The target is tubulin-specific chaperone A from Eurotiomycetidae.

Target sequence: MAPRSQLEIATSAVQRLVKEEASYRREAEQQKERIKKLEAQDASTDENRDYMLKQERLALEETERIFPSLKQKIEESIAKLNGLLVEEGKKGAESNVEHINAAKEAIANARVAEREIA

Starting nanobody, numbered sequentially along the chain: EVQLLESGGGEVQPGGSLRLSCAASGFTISDYPMSWYRQAPGKQREWVSTIIPIGYTAYAESVKGRFTISRDNAKNTLYLQMSSLRAEDTAVYYCAKSDGFGPLYNEGLASWGQGTLVTVKP

Predicted starting complex, target first:
């Protein structure tokens, strides 16, 4: 079985980062929604409300601390993949169009994901 | 096929240390969020720590400063170094692989090992 090319490996790495960003963003959104629900509750109706609110706020803080490192990794992975795209393009007729197109799509999706990190 | 095998549990006195290992096969551990969870008798399973592919680590407040998650990519093995152990740390500890890019606290999307028992005796 032939090994995967460096272009394919780098494309997969970018795709994984995009999926990671979406998942962590969704979790942060869910955490924010739970916090809003707890904040809207009358504190006199649930003795555990303040404890749960504190725990949810700490969890959101941990989730949000991921994003600066994730943005940097996305930028680095796009740069690596762009370099491999240039090398593949130099093969002319020997280049793999399917792999090139997948890499270009992965970069486009990753730039969208990067912009979502505000 | 995904397999996770925890080891390193045992009995320890309060203040003691243990290192848990999770040998993984069927996937590359650096490609997925990897976590430790624990479950004490009669309690819900509790998130302990996570390391994500980019290397960021996160910890439950109850273990910060005492536990360290790490991985050895060459051995495809996840670790949990536990120090300053307390009676409340007594639990079965589980290694978990996220099956996608699931959130840090969503245990329902993970593949699990069988667990290793840690007992902190008073």

All structures and binding outcomes here come from a structure prediction model, and none has been measured experimentally.

Round 1 makes the binder replacements D31W and I52F, and predicted affinity is lower. In CDR1, D31 forms a salt bridge with target R16, while I52 in CDR2 rests against target Y24 and I66. The variant cannot be placed reliably, so the explanation is an inference: tryptophan gives up the charge pair, and phenylalanine may crowd a spot that fits isoleucine.

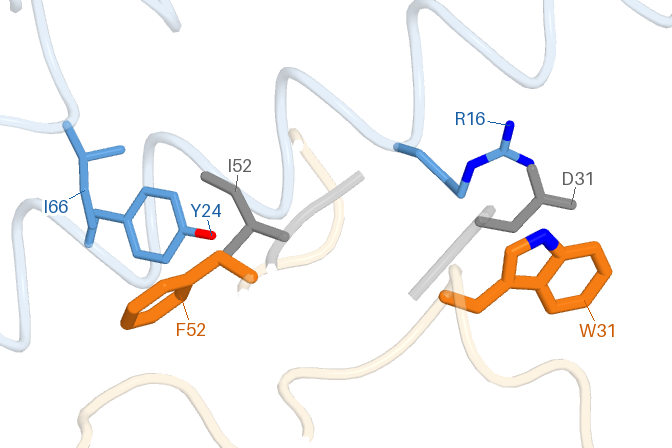
D31W and I52F near target R16, Y24 and I66, with old side chains gray, new ones orange and target residues blue. Here and below, any dashes link polar atoms that lie close in one sampled model; the text goes by what most predictions agree on, which may be fewer bonds.

Round 2 tries L104Q and Y105W in CDR3, giving what is probably a poorer predicted binder. L104 only grazes target E27, T63 and I66, and Y105 lies against target A59. Added polarity or a larger ring might disturb the loop, but the variant's position is uncertain.

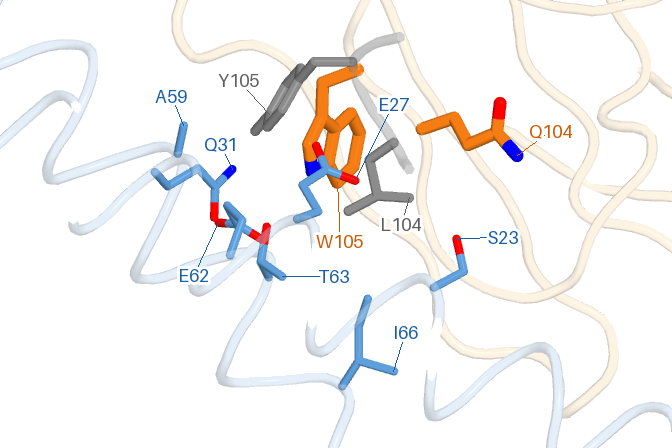
L104Q and Y105W overlaid on the earlier pose, near target E27, A59, T63 and I66.

Round 3 pairs F101R with Y105W and is disfavored by the calculation. Binder F101 lies along target R16, K19 and E20, with a backbone hydrogen bond to S23. No dependable pose emerges, though an arginine there would plausibly be repelled by the two basic residues.

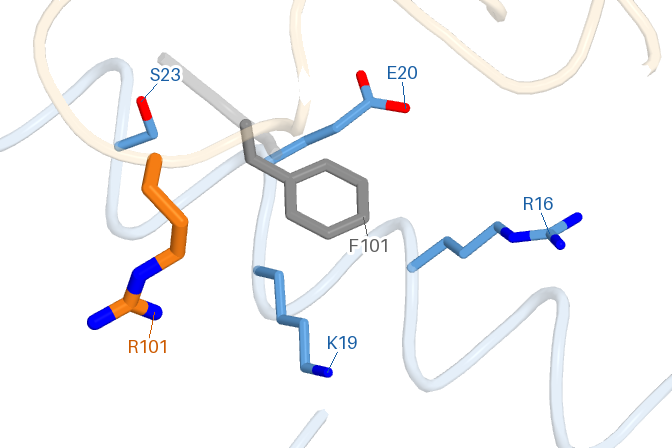
F101R overlaid on the earlier pose, near target R16, K19, E20 and S23.

In round 4, I52L and Y56R are predicted to impair binding. Binder Y56 hydrogen-bonds to target E62 and leans on R65 and I66. The new contacts are unresolved, but arginine would put a positive charge beside target R65, and leucine's different branching may fit Y24 and I66 less well.

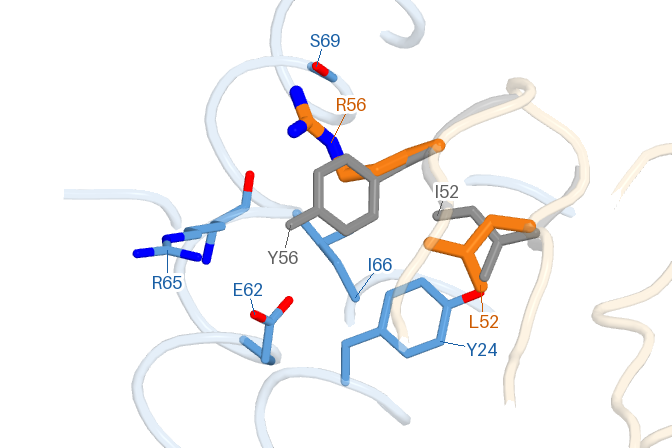
I52L and Y56R overlaid on the earlier pose, near target Y24, E62, R65 and I66.

Round 5 puts I52K and Y56M at the same positions, and predicted affinity falls. The model finds no convincing placement. Lysine may be costly to bury against target Y24 and I66, and methionine lacks both the ring and the hydroxyl of tyrosine. The starting nanobody remains the working design.

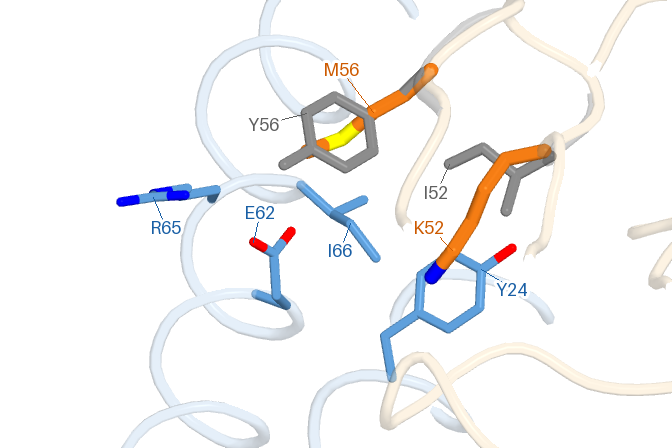
I52K and Y56M overlaid on the earlier pose, near target Y24, E62, R65 and I66.

Round 6, with L104P and Y105F, gives a better predicted binder that becomes the working design. P104 has no persistent target contact, while the ring at 105 moves from target A59 to M52 and E56. Binder F101 also loses target E20, and binder G102 loses its backbone hydrogen bond to target S23. This suggests that CDR3 settles differently, perhaps stiffened by proline, though neither replacement can be credited alone.

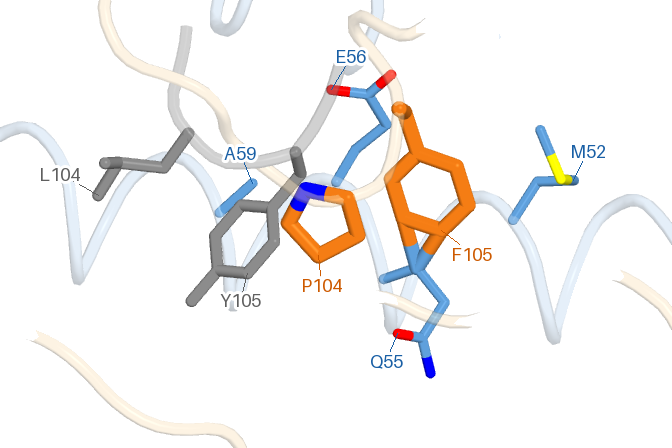
L104P and Y105F near target M52, E56 and A59, with the old binder overlaid on the new pose.

Round 7 introduces P33R and Y56T, and predicted affinity is much lower. P33 only brushes target Y24, whereas Y56 covers target R65 and I66. The variant has no reliable pose, but threonine may be too short for that surface, and arginine too large for the proline's place.

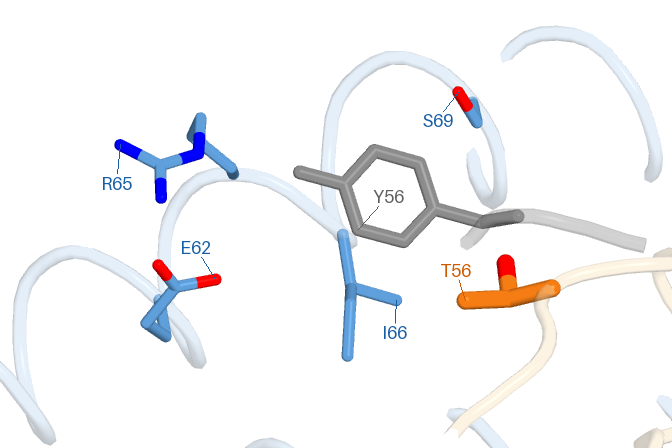
Y56T near target E62, R65, I66 and S69.

Round 8 combines I54V with the reversion P104L, which the calculation strongly disfavors. Binder I54 sits against target S69, L70 and K73, and valine offers them one less carbon. Leucine at 104 meanwhile removes proline's backbone restraint. Either could explain why the complex no longer settles.

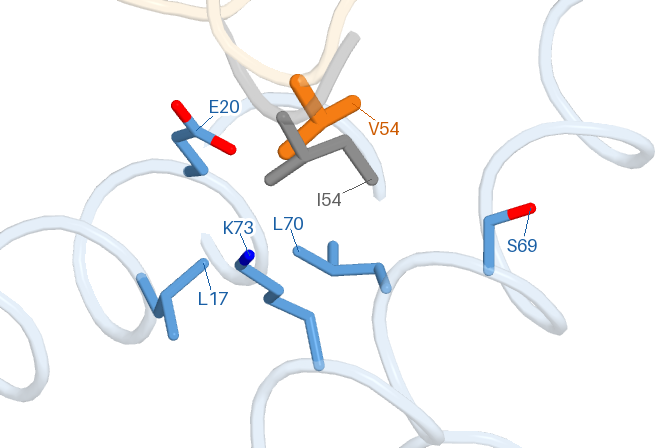
I54V near target S69, L70 and K73.

Y56L and F105M, in round 9, make a far poorer predicted binder. Both remove a ring, one from target R65 and I66 and the other from target M52 and E56. With no trustworthy new pose, it is only a guess that aliphatic chains cover these helical surfaces less well.

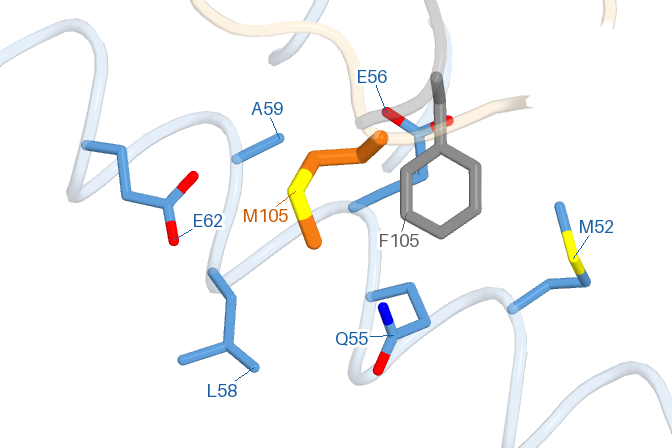
F105M near target M52, Q55, E56 and A59.

Round 10 brings T57I and G102L, and predicted affinity is higher, so both join the working design. Position 57 makes no lasting target contact before or after. G102 has none either, but L102 reaches target A59 and E62 and makes backbone hydrogen bonds to E27 and Q31. Binder F101 gains a backbone hydrogen bond to target E27, and binder P104 now meets target R34. The contacts point to leucine anchoring the loop, although T57I is not tested separately.

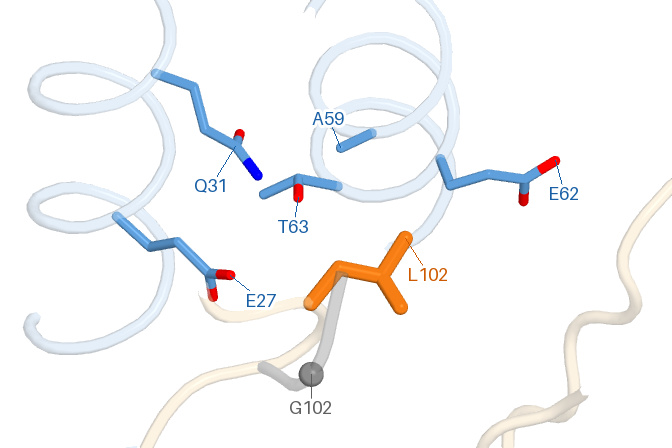
G102L near target E27, Q31, A59 and E62.

In round 11, L102M with P103T is predicted to weaken binding. M102 still touches target A59 and E62, but the backbone hydrogen bonds to E27 and Q31 disappear, as does the contact between binder P104 and target R34. T103 skims target E27 just as proline does, so the cost may lie in loop shape.

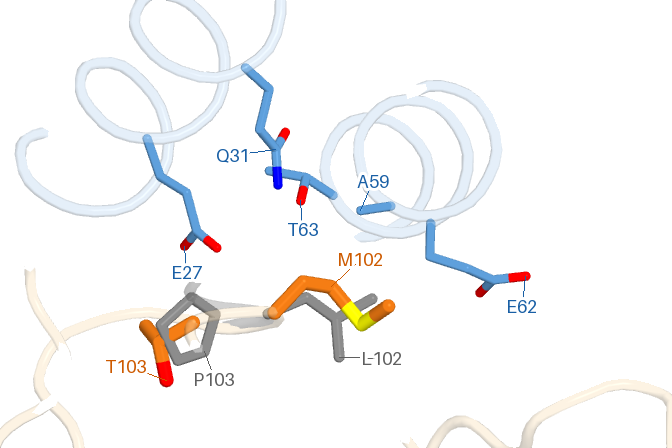
L102M and P103T near target E27, Q31, A59 and E62.

Round 12 tests D99K with P103T and yields a poorer predicted binder. Old and new residues alike make only glancing contact, 99 with target S23 and 103 with target E27. Binder P104 again loses target R34. That shared loss hints that P103 positions its neighbor.

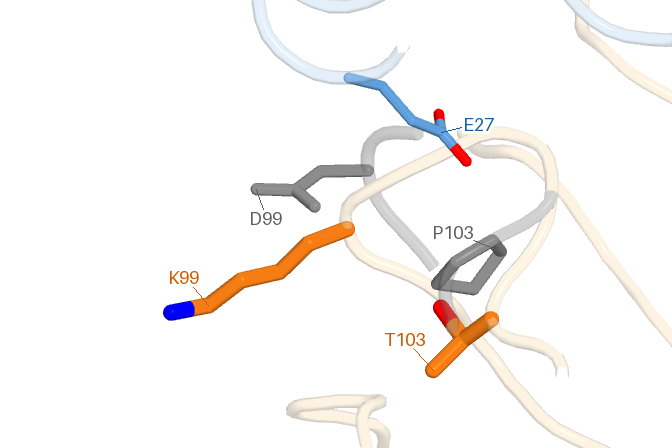
D99K and P103T near target E27.

Round 13 couples P103T to G108D, and predicted affinity drops sharply. P103 hardly meets target E27, G108 has no stable target partner, and the variant cannot be placed with confidence. The contacts do not explain a loss this large.

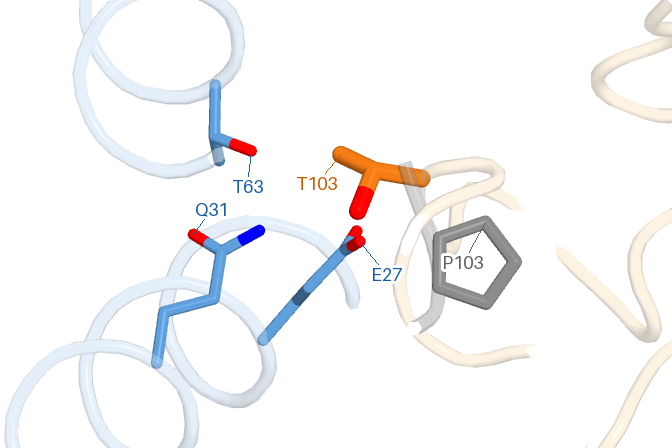
P103T overlaid on the earlier pose, near target E27, Q31 and T63.

Round 14 makes I54R and Y56L, a pair heavily disfavored by the calculation. The original residues cover target S69 and L70, and R65 and I66, respectively. No clear binding mode remains. Arginine probably suits neither the target's hydrophobic L70 nor its nearby K73, and position 56 again loses its ring.

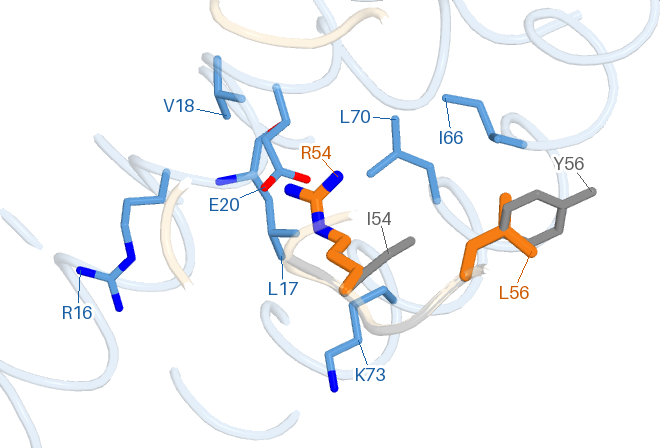
I54R and Y56L overlaid on the earlier pose, near target L17, I66, L70 and K73.

In round 15, P104G and F105Y are predicted to impair binding severely. Glycine loses proline's contact with target R34, and the ring at 105 shifts from target Q55, its partner in the working design, to M52 and E56. A more flexible loop is a plausible cause, though the added hydroxyl may contribute.

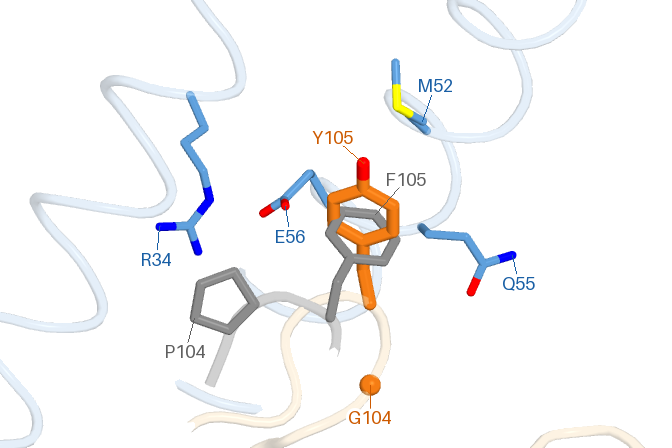
P104G and F105Y near target R34, M52, Q55 and E56.

Round 16 tries I54Y and Y56F, and predicted affinity is far lower. The variant's placement is uncertain. Tyrosine may be too bulky where I54 meets target S69 and L70. Phenylalanine keeps a ring available for target R65 and I66, but that is not enough in this pairing.

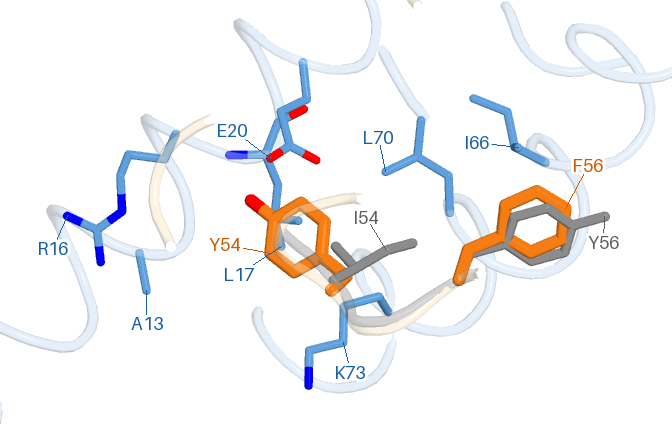
I54Y and Y56F overlaid on the earlier pose, near target L17, I66, L70 and K73.

With P33Y and P104Y, round 17 produces a much poorer predicted binder. Large aromatics replace compact prolines beside target Y24 and R34. Crowding or lost backbone restraint could be responsible, but there is no firm pose to distinguish them.

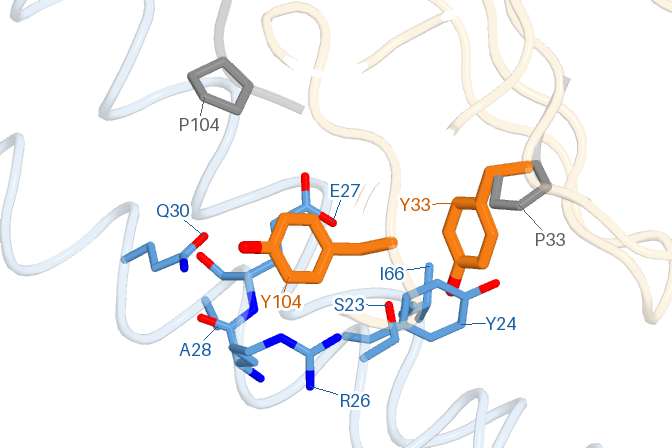
P33Y and P104Y overlaid on the earlier pose, near target S23, Y24, E27 and I66.

Round 18 makes Y56H and L102R, which the calculation favors, and both are kept. Histidine preserves the contacts with target R65 and I66. R102 retains target A59 and the backbone hydrogen bond to E27, but not leucine's contacts with Q31 and E62. Binder F101 and F105 also lose target T63 and Q55, respectively. These losses do not explain the gain, though arginine's charge may complement the target's acidic E27 and E62.

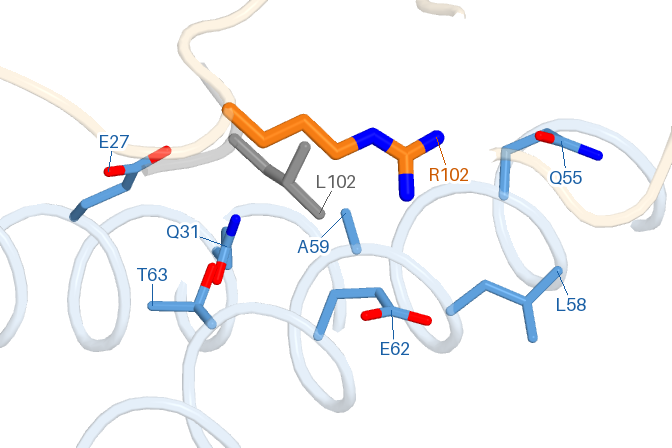
L102R near target E27, Q31, A59 and E62.

The best design overall carries Y56H, T57I, G102R, L104P and Y105F. It is a far better predicted binder than the start, with a confidently modelled interface.

Final sequence: EVQLLESGGGEVQPGGSLRLSCAASGFTISDYPMSWYRQAPGKQREWVSTIIPIGHIAYAESVKGRFTISRDNAKNTLYLQMSSLRAEDTAVYYCAKSDGFRPPFNEGLASWGQGTLVTVKP

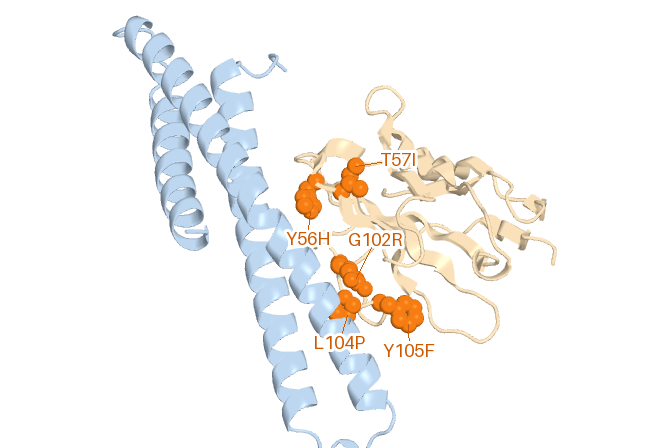
The final complex, with the target pale blue, the binder pale orange and side chains that differ from the start as orange spheres.

Against this helical site, the predictions favor compact hydrophobic residues in CDR2: I52 on target Y24 and I66, P53 on target E20, and I54 on target S69, L70 and K73. Binder position 56 does best with a polar ring, histidine or tyrosine, over target R65 and I66. In CDR1, D31 supplies an acid for target R16, and P33 fits against target Y24.

In CDR3, they favor an aromatic F101 against target Y24, E62 and I66, and leucine or arginine at 102 reaching target A59. Both positions make backbone hydrogen bonds to target E27, and binder D99 makes one to target S23. Prolines at 103 and 104 appear to hold the loop, with P104 against target R34.

The predictions argue against removing those prolines, putting positive charges or aromatics at binder positions 33, 52 or 54, and giving up the ring at 56. Every replacement is tested with a partner, so these preferences for individual positions remain inferences.